The target was a bacterial protein of the nuclear transport factor 2 family, possibly a single domain of it. Its site was a largely hydrophobic face of beta strands, edged by polar residues and loops.

Target sequence: MRTPAGPEIKQVLAVEAMRVQALLDADIAVLDQITAQDYVHVESNGRRRSKTEFLDGLARSEYRFESFVIDENRVRIVGPVAIVTGRYHNDIRTRDGLQPTKYARHIRVYVKDGGRWRNIAHQATQIPPHAP

Starting binder, 66 residues: MGDVIFAVKISPHLYVALYAEGDDLVVRLYEVDDDDNIIKSEEIAREKNEGDNPIDPEYVPFKLKK

Co-folded model of the target and the binder:
Amino acid sequence: MRTPAGPEIKQVLAVEAMRVQALLDADIAVLDQITAQDYVHVESNGRRRSKTEFLDGLARSEYRFESFVIDENRVRIVGPVAIVTGRYHNDIRTRDGLQPTKYARHIRVYVKDGGRWRNIAHQATQIPPHAP
Amino acid sequence: MGDVIFAVKISPHLYVALYAEGDDLVVRLYEVDDDDNIIKSEEIAREKNEGDNPIDPEYVPFKLKK
């Protein structure tokens, strides 16, 4: 067993925390910095969005995260790739009002580029609130 | 192989891909040669696909060569 991956795992978890806070704050500058240009975002309902579509929705207040809680985050490092799997729940406000709390399993992929981890993909699958 | 959700070239000879396979979402690493032919692959993660994630393969921005 080797522990040298621990610092990189901590780096990825720090970017995950930055992402959560930036989503809550609608901080487009931070999200742009930590998100790869060819990013793919797959929502729990199957909707697929590019980086531009994802960020523009936040920038124009088409949706807003009112809460976002990571329930579990596991990181696996394979060379320049980090795979983050886990679960989260959030509350999203849209033009139709506050939506029901969403619980989901996620897969996020990061790639290390120029010494920094950038999120290249997010995929979520909706789960029941009490799923193990 | 199921429907590809994405594939990204992360180095000259390495791709990472996420795809749907039956009831699962699978992450694979692909090693490729200089012509993007797949030399070998390795599954590195697998999670339950508990939602409806119908991805049309024709909308995937990149497809790996065979």

All structures and binding effects here were computed, and none is an experimental result. The binder began with four strands against the target, burying side chains such as Phe6, Val16 and Val27, while its loop residues Glu50 and Asn53 made polar contacts. Each step was built on the best design so far and compared with it.

The first step, L25F/N53Q, was predicted to improve binding, and both swaps were kept. The binder's Phe25 lay against target Ile107, as leucine had. Gln53 retained the hydrogen bond to target Gln123 and added one to the backbone of Glu43, probably thanks to its extra methylene. The swaps came together, so neither could take sole credit.

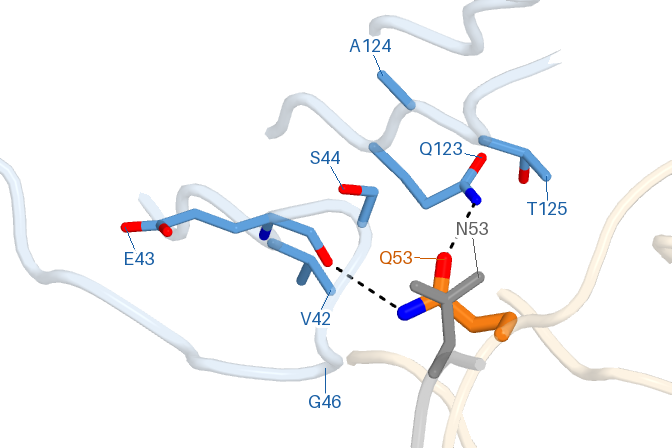
N53Q near target Glu43 and Gln123, with the old side chain gray, the new one orange and target residues blue. The close-ups each come from a single predicted structure, whose polar contacts are dashed; the description keeps to bonds found in a majority of the models.

F25Y/E47V was strongly disfavored by the calculation, which found no reliable binding arrangement. The binder's Glu47 had formed a salt bridge with target Arg74 and a hydrogen bond with Thr85, and valine could supply neither. Tyr25 also added a hydroxyl at a position facing the target's nonpolar Ile107. Either change could have been responsible.

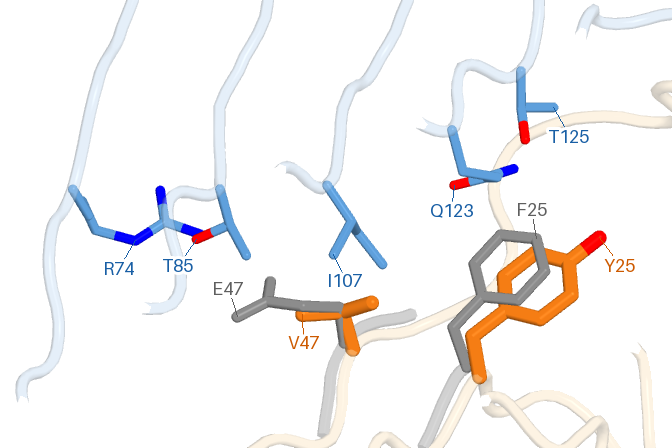
E47V and F25Y laid onto the earlier design's pose, with target Arg74, Thr85 and Ile107.

E50L ranked worse. Leucine in this binder loop still rested against target Arg105, but the glutamate's salt bridge was gone. That suggested the charge pairing was worth more than nonpolar contact alone.

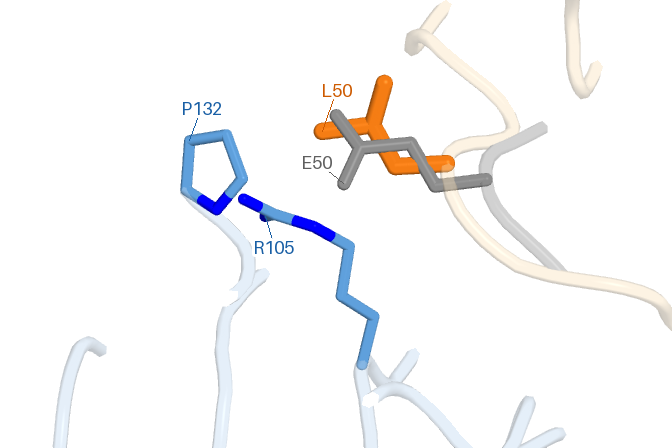
E50L beside target Arg105 and Pro132.

For E42Q/Y59K, the predicted effect was negative. The binder's Glu42 had no persistent contact, and glutamine only grazed target Val78. Tyr59 had leaned on target Arg48, whereas lysine stayed clear, perhaps because like charges repel. The binder also lost the hydrogen bonds of Gln53 and the packing of Ile5 against target Val42.

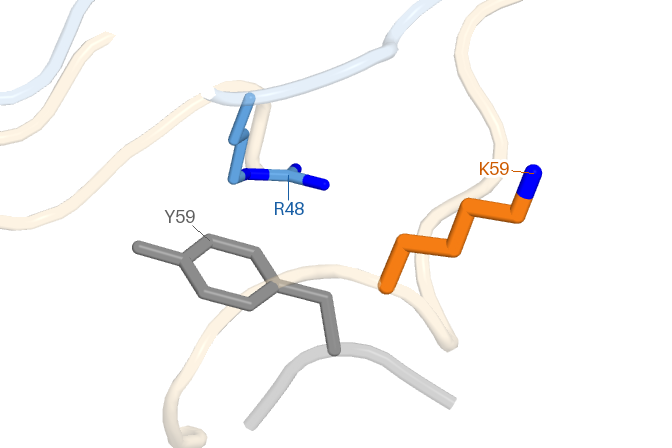
Y59K with target Arg48.

G51Q was predicted to impair binding severely. The binder's Gly51 had only brushed target Thr125 and Gln126. Glutamine packed against Thr125, but the binder shifted, Gln53 lost its hydrogen bonds, and Phe6 left target Val40. Glycine can adopt backbone angles that other residues find costly, so this loop may have needed its flexibility or its small size.

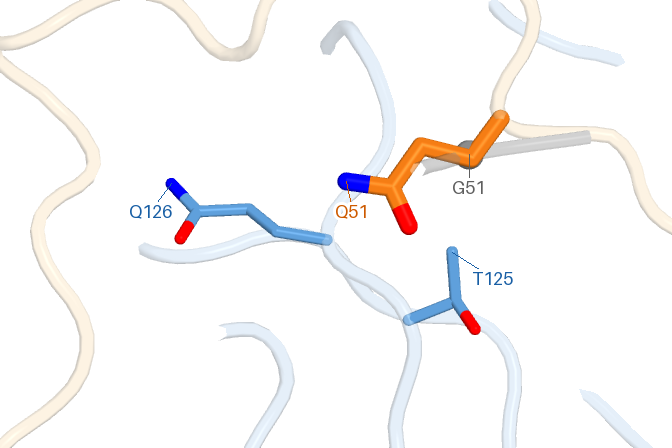
G51Q next to target Thr125 and Gln126.

The calculation disfavored I10F. On the binder's first strand, Ile10 sat against target Val81, Val111 and Ile120, and phenylalanine reached Pro80 as well. Although new contacts also appeared in the loop, the binder's Val16 came away from target Val81, and its Ile44 from Ile83. The ring may have propped neighboring strands off the surface.

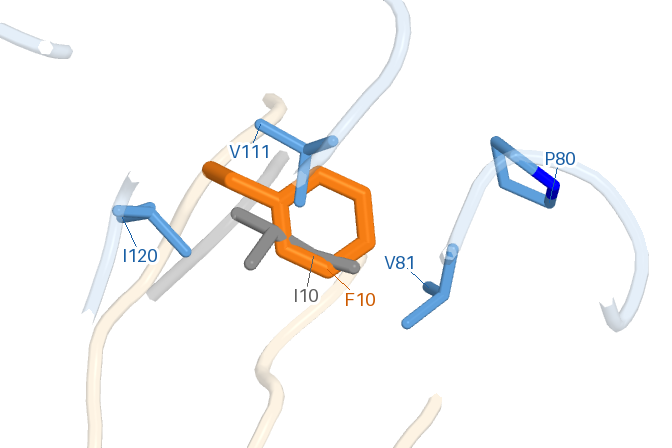
I10F among target Pro80, Val81, Val111 and Ile120.

V8A/L29E/E47K ranked far worse, and the binder could not be placed with confidence. Ala8 shortened a side chain that had covered target Val40 and Ile120, Glu29 put a charge near target Val81, and Lys47 reversed the charge facing target Arg74. All three were plausible liabilities, and this step could not separate them.

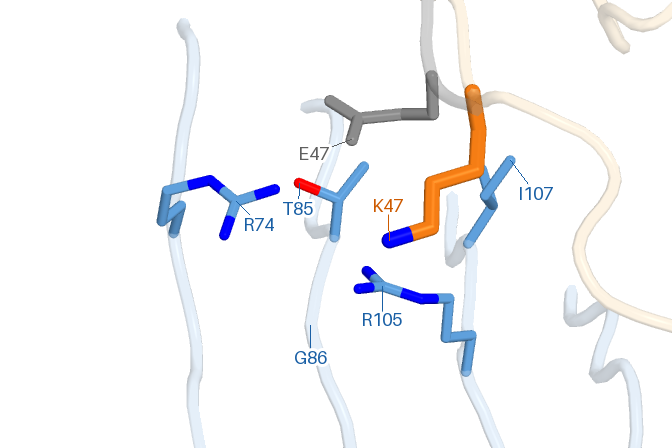
E47K laid onto the earlier design's pose, with target Arg74, Thr85 and Arg105.

L29M was predicted to be helpful and was carried forward. Leucine on the binder's third strand had hardly reached target Val81, while methionine settled against Val78. Its longer, unbranched side chain probably spanned the gap better while staying nonpolar.

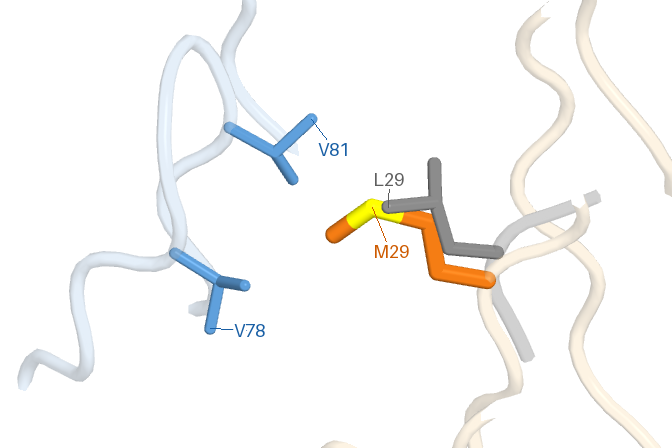
L29M with target Val78 and Val81.

The predicted effect of E47A/Y59F/F62K was strongly negative, with no dependable model of the complex. Binder positions 59 and 62 had no lasting target contact at that point. Alanine at 47 gave up the links to target Arg74 and Thr85 and the packing on Ile107, making it the likeliest cause, though effects on the binder's own fold were possible.

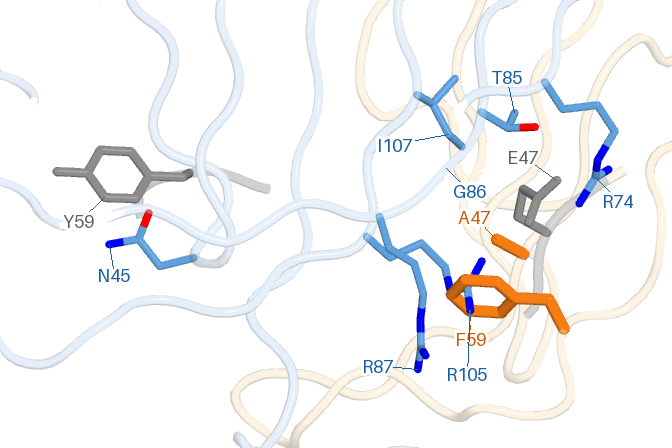
E47A and Y59F laid onto the earlier design's pose, with target Asn45, Arg74, Thr85 and Ile107.

I39L/P54K was favored by the calculation and became the best design so far. Binder position 39 stayed off the interface. Pro54 had just skimmed target Asn45, whereas Lys54 packed on it and made a backbone-to-backbone hydrogen bond with Ser44. Proline lacks an amide hydrogen and restricts the backbone, so removing it may have mattered more than adding a charge. Nearby, the binder's Gln53 engaged target Ser44, and Glu50 gained a backbone hydrogen bond to Thr125.

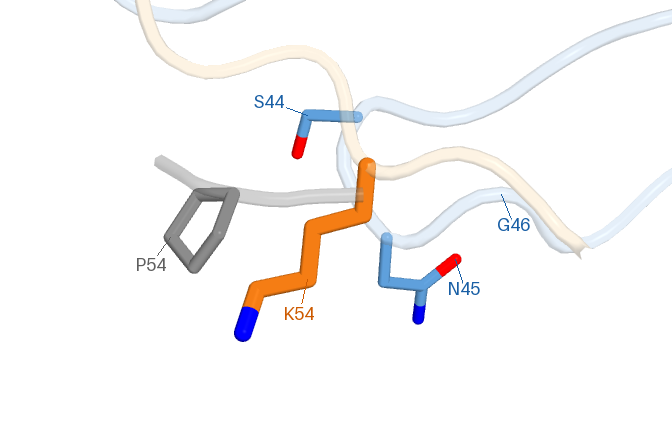
P54K with the old binder laid onto the new pose, beside target Ser44, Asn45 and Gly46.

E47K/D52A was predicted to be very harmful, again leaving the binder's placement uncertain. Its Asp52 had made only glancing contact with target Ser44 and Thr125. Lys47 replaced the partner of target Arg74 with a positive charge, so repulsion was a reasonable suspect, although the swap was not isolated.

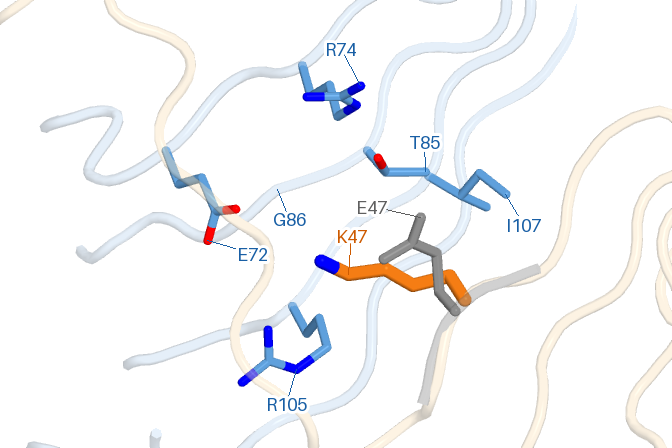
E47K near target Arg74, Thr85 and Arg105.

I5V/F25L/E47Q ranked better, and all three swaps were retained. The binder's Val5 kept the packing on target Val42 but lacked the backbone hydrogen bond to Arg48. Leu25, the original residue, still met target Ile107, so a ring was not essential there. Gln47 gave up the Arg74 salt bridge and Thr85 hydrogen bond, instead bonding to the backbone of target Gly86 and His106 and packing on Thr85, Arg105 and Ile107. An amide can both donate and accept hydrogen bonds, which may have suited this spot better than a charge.

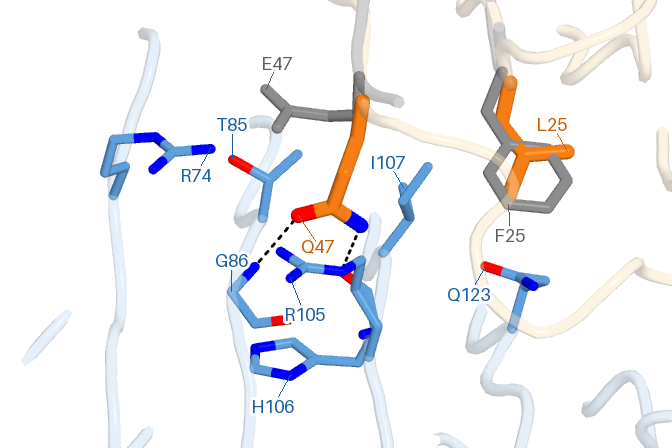
E47Q and F25L with target Arg74, Gly86, His106 and Ile107.

G51N/D56E was heavily disfavored by the calculation. Asn51 lost even glycine's light contact with the target. Glu56 did not keep aspartate's salt bridge to target Arg48, which paired with the binder's Glu58 instead. The backbone bond from binder Lys54 to target Ser44 also disappeared, suggesting that the loop had been rearranged.

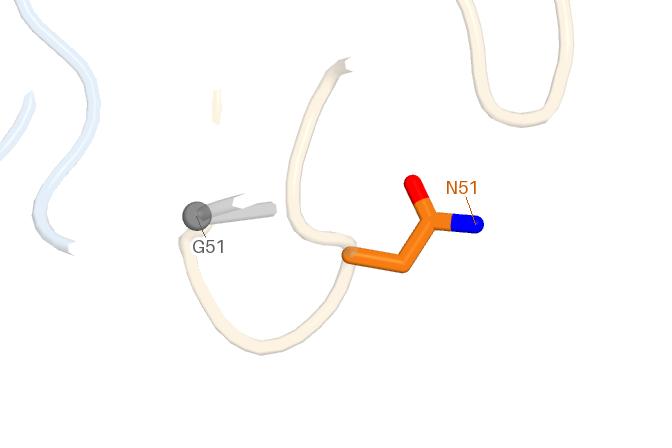
G51N with the old binder laid onto the new pose and no target residue near enough to be drawn.

V5T/I10L ranked much worse and yielded no trustworthy complex. Thr5 brought a hydroxyl to the position facing target Val42. Leu10 moved the branch point of a side chain fitted against target Val81, Val111 and Ile120, and leucine also favors strands less than isoleucine does. The old contacts did not readily explain so large an effect from such modest swaps.

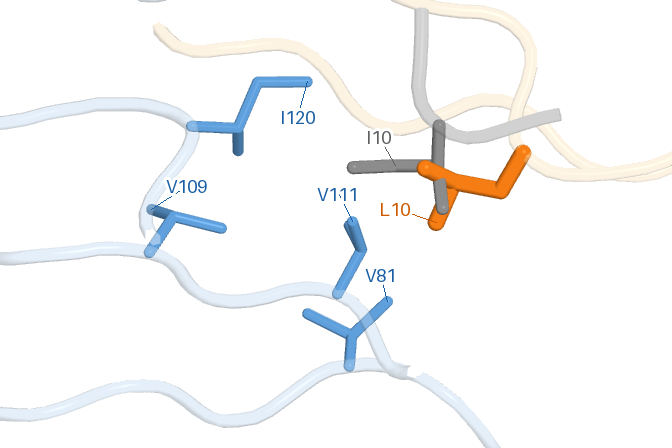
I10L among target Val81, Val109, Val111 and Ile120.

G51S/Y59Q was predicted to impair binding. The binder's Ser51 packed on target Thr125, but Gln53 lost its hydrogen bonds to Glu43 and Gln123, echoing G51Q. Gln59 also dropped the tyrosine's contact with target Arg48. Even a small side chain at 51 seemed to disturb the loop, though the second swap may have contributed.

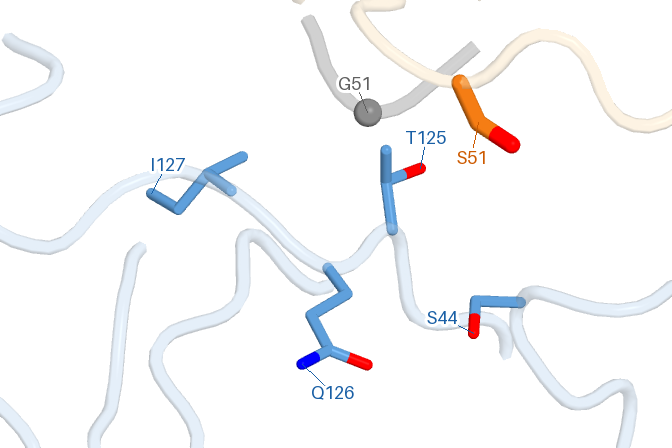
G51S beside target Ser44, Thr125, Gln126 and Ile127.

Q53N/K54P, which restored two starting residues, was disfavored by the calculation. The binder's Asn53 bonded to target Gln123 and Thr125 but no longer to the backbone of Glu43 and Ser44. Pro54 lay against target Asn45 and Gly46 without the backbone bond to Ser44. This supported the value of the Gln53 and Lys54 pair, apart from the swaps that had accompanied each.

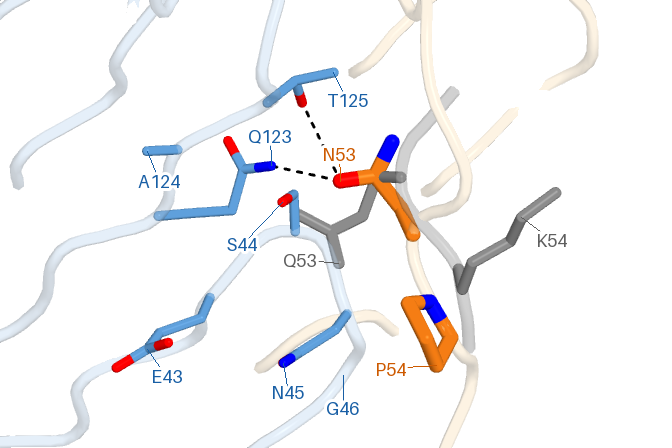
Q53N and K54P with target Glu43, Ser44, Asn45 and Gln123.

For V5L/Q53Y, the predicted effect was negative. The binder's Leu5 traded target Val42 for Gln123 and regained the backbone bond to Arg48. Tyr53 packed on target Thr125 but made none of glutamine's hydrogen bonds, and Glu50 lost its packing on Arg105 and Ile127. A bulky ring appeared a poor substitute for an amide in this polar corner.

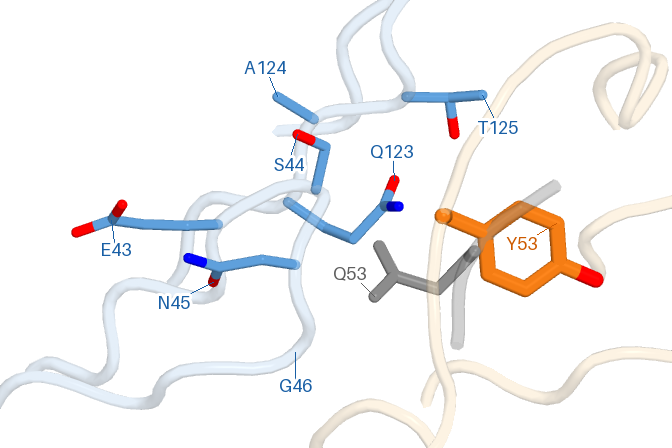
Q53Y near target Glu43, Ser44, Gln123 and Thr125.

L14M/L18V/D56L ranked worse. The binder's Met14 met target Pro80 just as leucine had. The shorter Val18 lost target Gln123 and scarcely reached Ile107, while Leu56 exchanged the Arg48 salt bridge for packing on Gly46. Both losses could have contributed.

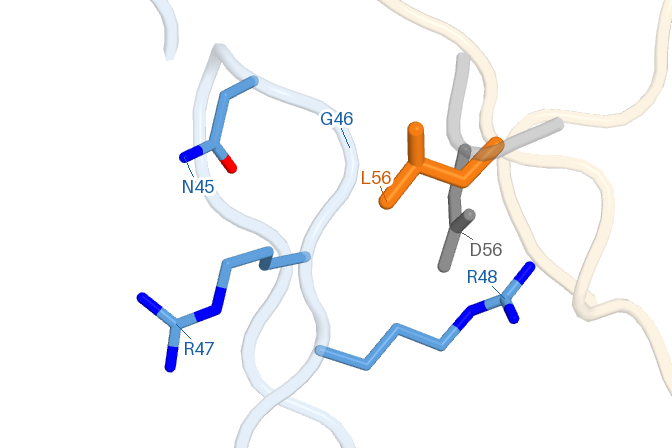
D56L with target Gly46 and Arg48.

L14I/Q47E was predicted to be harmful. The binder's Ile14 preserved the contact with target Pro80. Glu47 formed salt bridges with target Arg74 and Arg105 and a hydrogen bond with Thr85, but gave up the backbone bonds to Gly86 and His106. Partly burying a charge carries a desolvation cost that salt bridges may not repay, although Ile14 could have shared the blame.

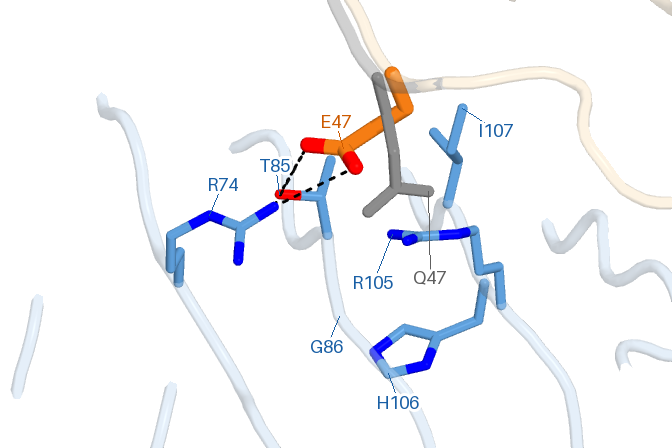
Q47E with target Arg74, Gly86, Arg105 and His106.

The best design overall was the one reached with I5V/F25L/E47Q. It differed from the start by I5V/L29M/I39L/E47Q/N53Q/P54K, ranked far better, and had a confidently predicted interface.

Final binder: MGDVVFAVKISPHLYVALYAEGDDLVVRMYEVDDDDNILKSEEIARQKNEGDQKIDPEYVPFKLKK

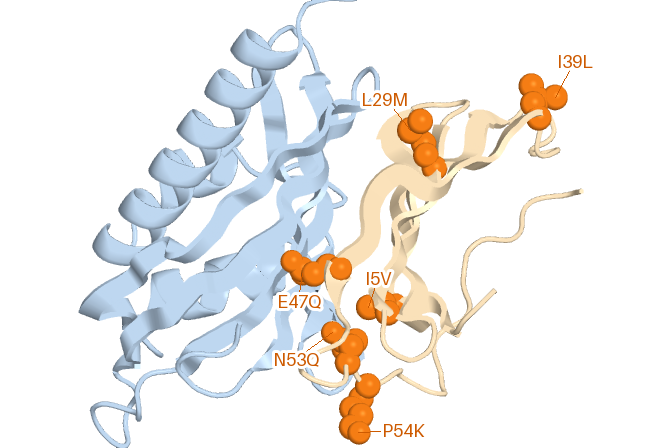
The whole final complex, with the target pale blue, the binder pale orange and side chains that differ from the start as orange spheres.

Across the target's sheet, the predictions favored closely fitted hydrophobic side chains. The binder's Val5, Phe6, Val8, Ile10 and Val16 covered the patch around target Val42, Val109, Val111 and Ile120. Its Leu18 and Leu25 met target Ile107, while Val27, Met29, Ile44 and Ala45 covered target Val78 and Ile83. Extra reach helped at binder position 29, but an aromatic ring at 10 did not.

At the polar edge, the predictions favored glutamines at binder positions 47 and 53, both bonding to target backbone, and a residue at 54 able to pair its backbone with target Ser44. They also favored keeping Glu50 opposite target Arg105 and, less certainly, Asp56 and Tyr59 by target Arg48. The changes to avoid were replacing the binder's Gly51, removing the charge at 50, returning to proline at 54, and putting a nonpolar or positive residue at 47. The last two warnings rested on steps that combined several swaps.